# Fitting a Minibinder to an AraC/XylS-Type Domain

A histidine surrounded by arginines marks this binding site. It belongs to the target, an HTH araC/xylS-type domain-containing protein from Luteibacter yeojuensis, whose sequence here may represent just one domain. The binder is a helical miniprotein of 84 residues. All structures and outcomes below are computed, and none has been tested by experiment.

Target sequence: MSGARPGGLGPWRLQIAQQALHPELPAGTAILAAARACGISRVHFSRMFKASMGMSPRRWHLQRRVLHAQRLLETTSASLTDIASQCGFCDQSHFTRVFRRVCHAPPGMWRKAASERLFPTHLEETA

Starting binder: MTREERRRFYRRVLKELEEMKKRYKKQGVNPSDEEEFVDQAQDEIEERIKQAKKEGRTEEHAFFVYIDGVLLDVWEQLIKEEQQ

The two are predicted to dock like this:
């Protein structure tokens, strides 16, 4: 009967944590910075963040990095290597593996699909 | 790669993961909480991949890339379980 649920972060700590989990930083750097900004250990921070957000800070931060990558893929011609670096991934290979698992498509296919929403390629049925 | 080399490689992977669990337990990570382990392990493995690439250690790089894939598989399973 472990009855104690860890309390979540209060609203101001949660806001500070979300700001410190910047999508351009590597995950370890961002999480440590967020924990320090909240004045608690990394292990304690992860538990409290999960209680508040329903997911770990690493998972939440990853979603932010992937969203940032999606925007760069859609709005720039930056290389996959540059996008990986700008989104805190250690290299393009790692970025591609993670992106494919989260987005269910490789980054190059994502960029192509986004381009097709704006400028559809030819369809057999034309207007 | 032969079957014997593949089995030895997998044993190395499992041994590394077990050693990581032992180290993290000493740091206060709950060994029964897969998400706490995966969080810590992904940080370490990403750093090891970066360092191995920087130093030109291709075999070590491939080893940590494989472990990264294992950790991503566990992470994906955790997400599916939470959606249940």
């Amino acid at each position: 009967m472990s009855g104690a649920r860890p309390g979540g972060l209060g609203p101001w700590r949660l806001q500070i944590a979300q700001q410190a989990l910047h999508p351009e930083l590597p995950a370890g750097t961002a999480i440590l910075a967020a924990a320090r900004a909240c004045g608690i250990s990394r292990v304690h921070f992860s538990r409290m963040f999960k209680a508040s957000m329903g997911m770990s800070p690493r998972r939440w931060h990853l979603q932010r990095r992937v969203l940032h990558a999606q925007r760069l893929l859609e709005t720039t011609s930056a290389s996959l290597t540059d996008i990986a670096s700008q989104c805190g991934f250690c290299d393009q290979s790692h970025f591609t593996r993670v992106f494919r698992r989260v987005c269910h498509a490789p980054p190059g296919m994502w960029r192509k699909a986004a381009s097709e929403r704006l400028f559809p390629t030819h369809l057999e049925e034309t207007a | 790669m032969t079957r014997e080399e593949r089995r030895r490689f997998y044993r190395r992977v499992l041994k590394e993961l077990e050693e990581m669990k032992k180290r993290y337990k000493k740091q206060g990570v709950n060994p029964s909480d897969e998400e706490e382990f995966v969080d810590q392990a992904q940080d370490e493995i990403e750093e090891r991949i970066k360092q191995a690439k920087k130093e030109g250690r291709t075999e070590e790089h491939a080893f940590f890339v494989y472990i990264d894939g294992v950790l991503l598989d566990v992470w994906e399973q955790l997400i599916k379980e939470e959606q249940q």

In the starting model, the binder's second helix lays acidic side chains against the target's Arg42, Arg47, Lys50 and Arg58 and reaches its His94. The third helix meets the target's Arg59, Val98 and Arg101. Each step makes one or more replacements in the reference, meaning the best design so far, and is judged against it.

## The loop and second helix

The first step changes binder Ser32 to Phe, in a loop where the serine has no steady contact with the target. Predicted affinity is about the same, so the reference stands. The variant yields no reliable pose, leaving the ring's placement uncertain.

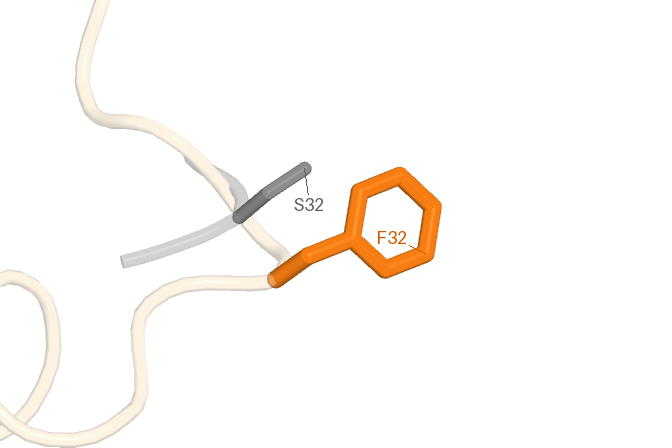
Ser32 to Phe, with no target residue near enough to draw; close-ups show the old side chain in gray, the new in orange and target residues in blue. Dashes in these pictures mark polar contacts in a single prediction; the text goes by what most predictions agree on, which may be fewer bonds.

Next comes Gln42 to Leu, at a binder residue that lies against the target's Arg58 and hydrogen-bonds to it. Predicted affinity hardly moves, and the glutamine stays. Leucine keeps the packing without the hydrogen bond, while binder Asp39 gains a salt bridge and a backbone hydrogen bond with that arginine. The glutamine's polar tip seems dispensable.

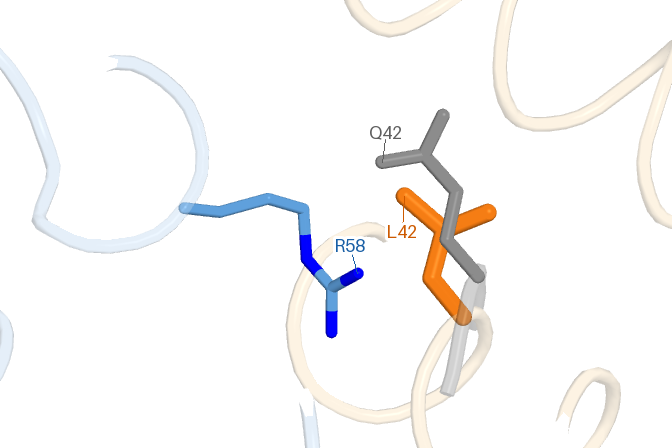
Gln42 to Leu beside the target's Arg58.

## Along the target's Arg97 and His94

In the third helix, binder Gly69 only grazes the target's Arg101. With Gly69 to Val, predicted affinity is higher, and this design becomes the reference. Valine rests against the target's Arg97 and Arg101. The pose shifts, bringing binder Glu46 off the target's His94 and toward the backbone of its Ala27 and Gly28. Arginine has a hydrocarbon stem beneath its charged tip, and valine probably covers stem surface that glycine leaves bare.

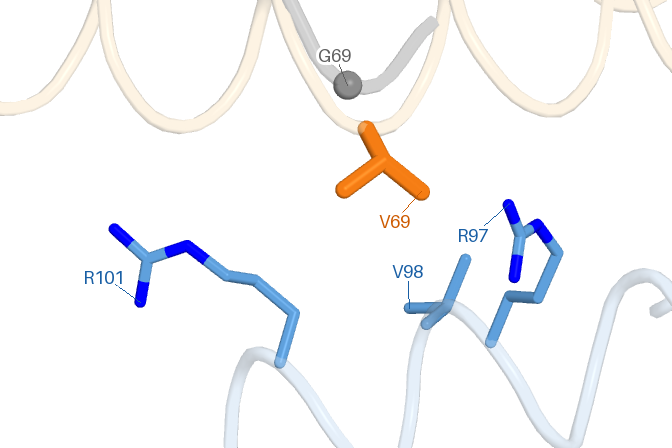
Gly69 to Val near the target's Arg97, Val98 and Arg101, with the old binder laid onto the new pose.

The following step combines Glu46 to Tyr with Val69 to Glu. Binder Glu46 has those backbone hydrogen bonds and a salt bridge to the target's Arg58, while Val69 lies on the target's Arg97 and Arg101. The pair gives lower predicted affinity and is dropped. Tyrosine packs against the target's Pro26, Cys90 and His94, and the new glutamate forms salt bridges with Arg97 and Arg101. However, the pose shifts again: binder Ile49 and Val65 leave the target's His94, and binder His61 loses its hydrogen bond to the target's Asp91. These losses may outweigh the gains, though this step cannot assign them to either replacement.

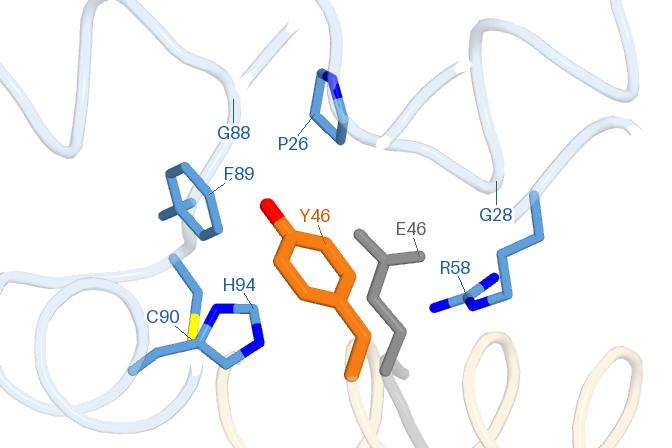
Glu46 to Tyr, one of the paired replacements, near the target's Pro26, Arg58, Cys90 and His94.

Binder Asp68 hydrogen-bonds to the target's His94, and Asp68 to Glu lengthens it by one carbon. Predicted affinity falls, so aspartate is retained. The hydrogen bond survives and new contacts appear elsewhere, which leaves the decline unexplained. Perhaps the longer, more flexible side chain pays more to hold the same partner.

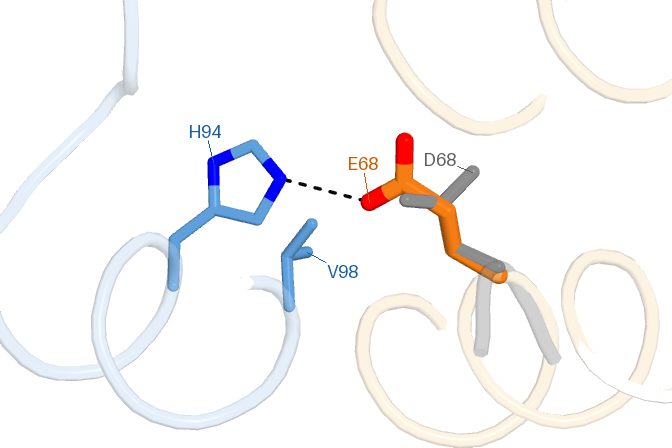
Asp68 to Glu beside the target's His94 and Val98.

Nearby, binder Val65 sits against the target's His94 and Arg97. After Val65 to Gln, predicted affinity is far lower, and the variant is discarded. No dependable pose emerges, so its contacts cannot be read. A plausible inference is that this spot needs a nonpolar side chain and accommodates a polar amide poorly.

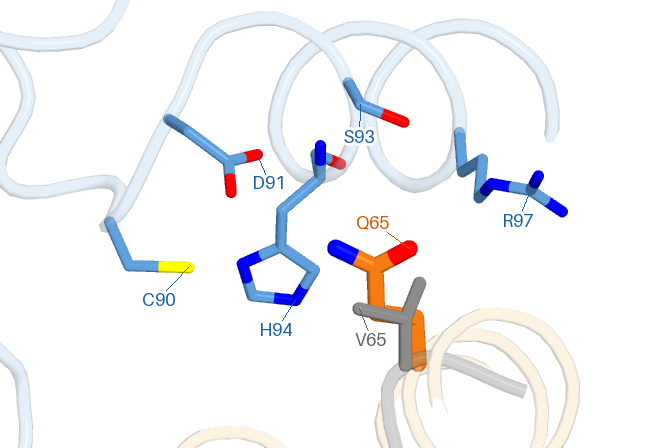
Val65 to Gln among the target's Cys90, Asp91, Ser93, His94 and Arg97.

## Charged partners of the second helix

Gln42 to Arg revisits the binder residue that packs against the target's Arg58. Predicted affinity is essentially unchanged, and the reference holds. The new arginine keeps the packing and adds a backbone hydrogen bond, but brings like charges together. These effects may offset each other, or the position may simply be tolerant, as leucine also suggests.

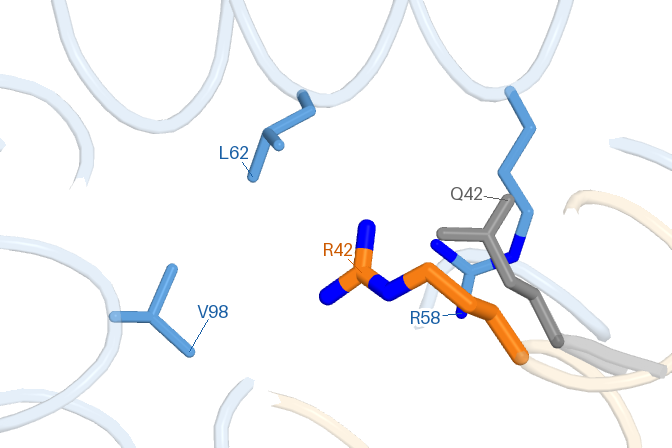
Gln42 to Arg near the target's Arg58, Leu62 and Val98.

Binder Lys53 leans on the target's Asp91. Changing Lys53 to Gln leaves predicted affinity about level and is not adopted. Glutamine touches the same aspartate, so the positive charge apparently adds little.

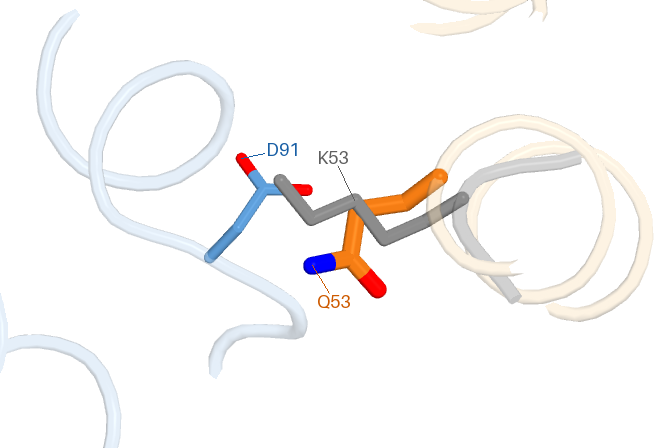
Lys53 to Gln beside the target's Asp91.

Glu36 to Ala shortens a binder side chain that forms a salt bridge with the target's Arg47. There is no appreciable change in predicted affinity, and Glu36 remains. Alanine makes no lasting contact, which implies that the bridge is worth little. Ion pairs exposed to water often are, because water solvates the separated charges well.

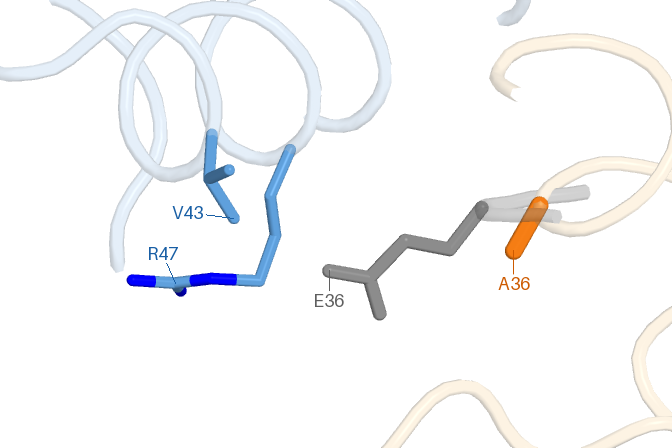
Glu36 to Ala near the target's Val43 and Arg47.

## Around the target's His94 and Cys90

Val65 to Ile adds one carbon to the binder side chain resting on the target's His94 and Arg97. Predicted affinity rises, giving a new reference. Isoleucine keeps both partners and also reaches the target's Ser93. Elsewhere, binder Asp39 gains salt bridges to the target's Arg42 and Arg58, and binder Glu46 moves from the target's Ala27 and Gly28 to its Cys90. Taken with the glutamine result, this suggests that position 65 rewards a fuller nonpolar fit.

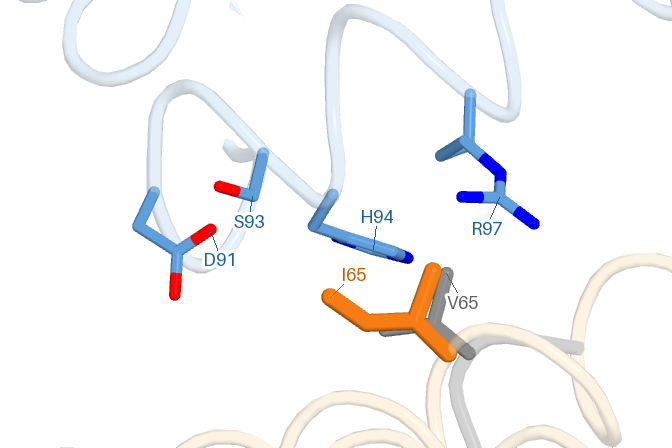
Val65 to Ile among the target's Asp91, Ser93, His94 and Arg97.

Glu46 to Tyr is now made alone. In this reference, the binder's glutamate forms a salt bridge with the target's Arg58 and lies against its Cys90 and His94. The tyrosine variant has higher predicted affinity and is carried forward. Its ring packs against the target's Pro26 and Cys90, nonpolar surface that probably repays the lost bridge. This casts suspicion on Val69 to Glu in the earlier pair, although position 65 also differs between the two tests.

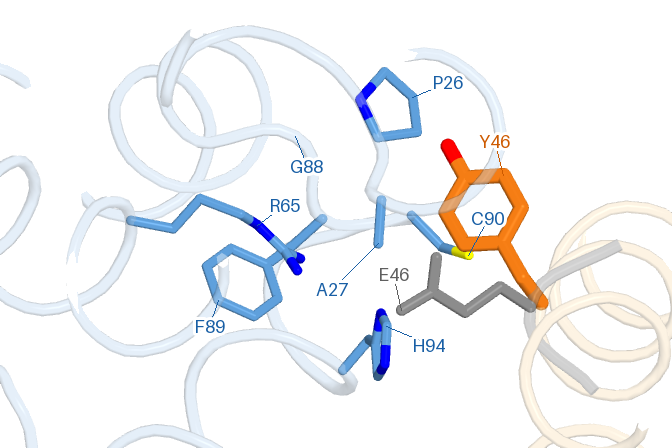
Glu46 to Tyr near the target's Pro26, Ala27, Phe89, Cys90 and His94.

## The loop and the helical faces

Ser32 to Phe is repeated in the current reference, where the binder's serine still has no stable partner on the target. Once more, predicted affinity stays much as it was, and serine is kept. Phenylalanine finds no steady contact either; a large nonpolar group seems of little use with nothing to cover.

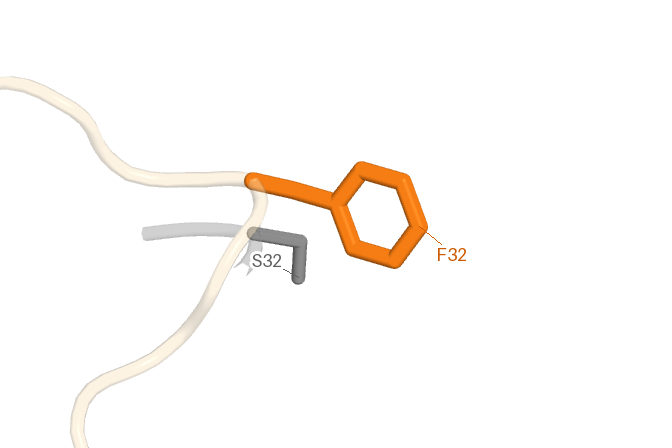
Ser32 to Phe in the updated binder, with no target residue close enough to show.

Another step pairs Gln42 to Phe with Ile49 to Leu. Binder Gln42 lies on the target's Arg58, and binder Ile49 on its Cys90 and His94. Predicted affinity is lower, and neither replacement is kept. Phenylalanine still meets the target's Arg58, whereas leucine holds His94 but loses Cys90. Binder Leu72 also leaves the target's Arg101. Given the earlier tolerance at position 42, leucine's different branching is a reasonable suspect, but neither change is isolated.

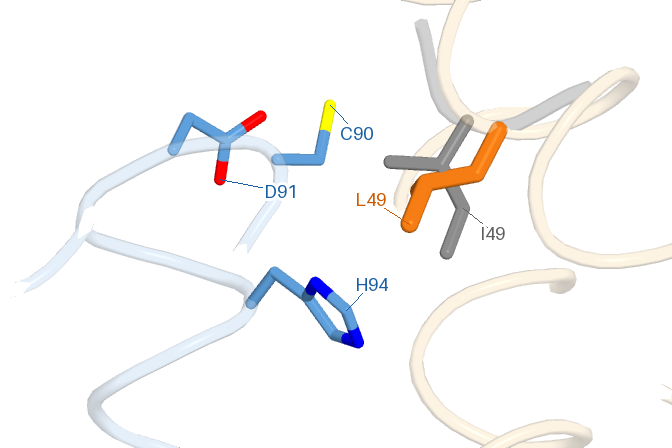
Ile49 to Leu, one of the paired replacements, beside the target's Cys90, Asp91 and His94.

Trp75 to Met alters a binder residue that touches the target's Arg59, Leu62 and Val102 in the starting model but has no steady contact by now. Predicted affinity goes up, and the methionine design takes over as the reference. Methionine has no steady target contact either, and binder Leu72 loses its packing on the target's Arg101. The contacts do not account for this gain.

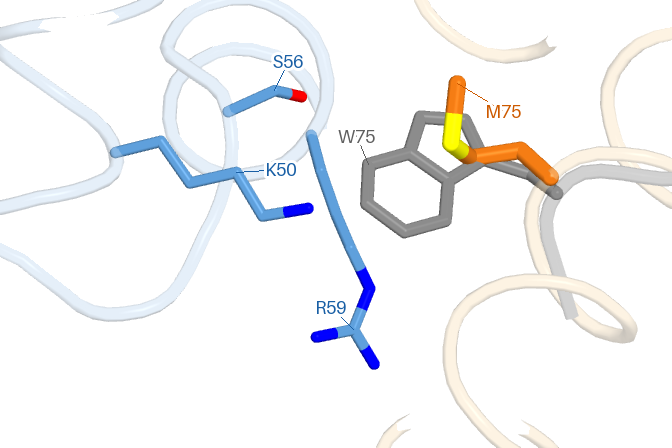
Trp75 to Met with the target's Lys50, Ser56 and Arg59.

Glu34 to Ile and Tyr66 to Asp are introduced together. Binder Glu34 has no regular target partner, and binder Tyr66 just brushes the target's Arg97. The combination raises predicted affinity, and both enter the reference. Ile34 remains out of steady contact, while Asp66 forms a salt bridge with the target's Arg97 and binder Asp73 gains packing on its Arg101. The new bridge is an attractive explanation, but an indirect contribution from Ile34 cannot be excluded.

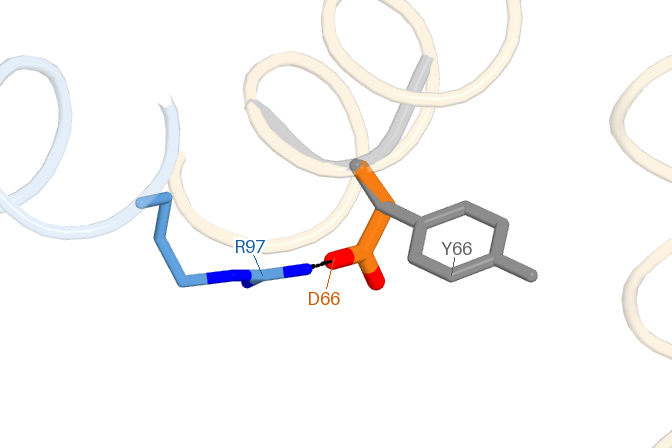
Tyr66 to Asp, one of the paired replacements, beside the target's Arg97.

Tyr46 to Phe removes the hydroxyl from the binder ring lying on the target's Pro26 and Cys90. Predicted affinity is comparable, so tyrosine stays. Phenylalanine keeps those contacts and adds the target's Phe89 and His94. The ring, more than the hydroxyl, appears to be what matters.

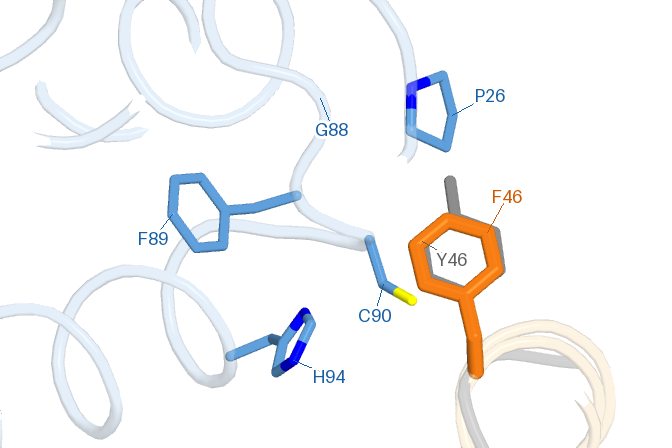
Tyr46 to Phe among the target's Pro26, Gly88, Phe89, Cys90 and His94.

## What the target asks of a binder

The best design carries Glu34 to Ile, Glu46 to Tyr, Val65 to Ile, Tyr66 to Asp, Gly69 to Val and Trp75 to Met. Its predicted affinity is far higher than that of the start, and its interface is modelled with confidence.

Final binder: MTREERRRFYRRVLKELEEMKKRYKKQGVNPSDIEEFVDQAQDEIYERIKQAKKEGRTEEHAFFIDIDVVLLDVMEQLIKEEQQ

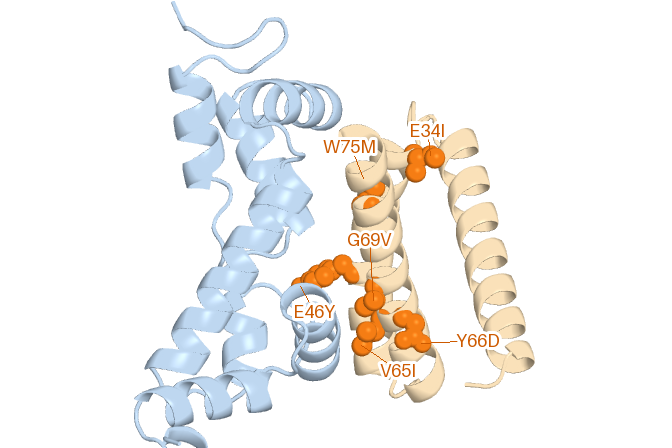
The final complex, with the target in pale blue, the binder in pale orange and side chains that differ from the start as orange spheres.

The predictions favor close nonpolar packing around the target's His94. That means isoleucine at binder position 65 against the target's Ser93, His94 and Arg97, valine at 69 against Arg97 and Arg101, and an aromatic ring at 46 against Pro26 and Cys90. Binder Ile49 covers the target's Cys90 and His94, and the short Asp68 hydrogen-bonds to the histidine.

Acidic side chains border this center in the model. Binder Asp39 and Asp43 pair with the target's Arg42 and Arg58, Glu35 with its Lys50, Asp66 with Arg97, Asp73 with Arg101 and Glu76 with Arg59, though none of these bridges is tested alone. Binder positions 32, 36, 42 and 53 tolerate the single replacements tried, and methionine is preferred to tryptophan at 75 for reasons that remain unclear.

The predictions argue most strongly against glutamine at binder position 65, and also against lengthening Asp68. Glutamate at 69, leucine at 49 and phenylalanine at 42 call for caution, although each is seen only as part of an unfavorable pair. Even on a surface this rich in arginine, a new salt bridge is no guarantee of higher predicted affinity.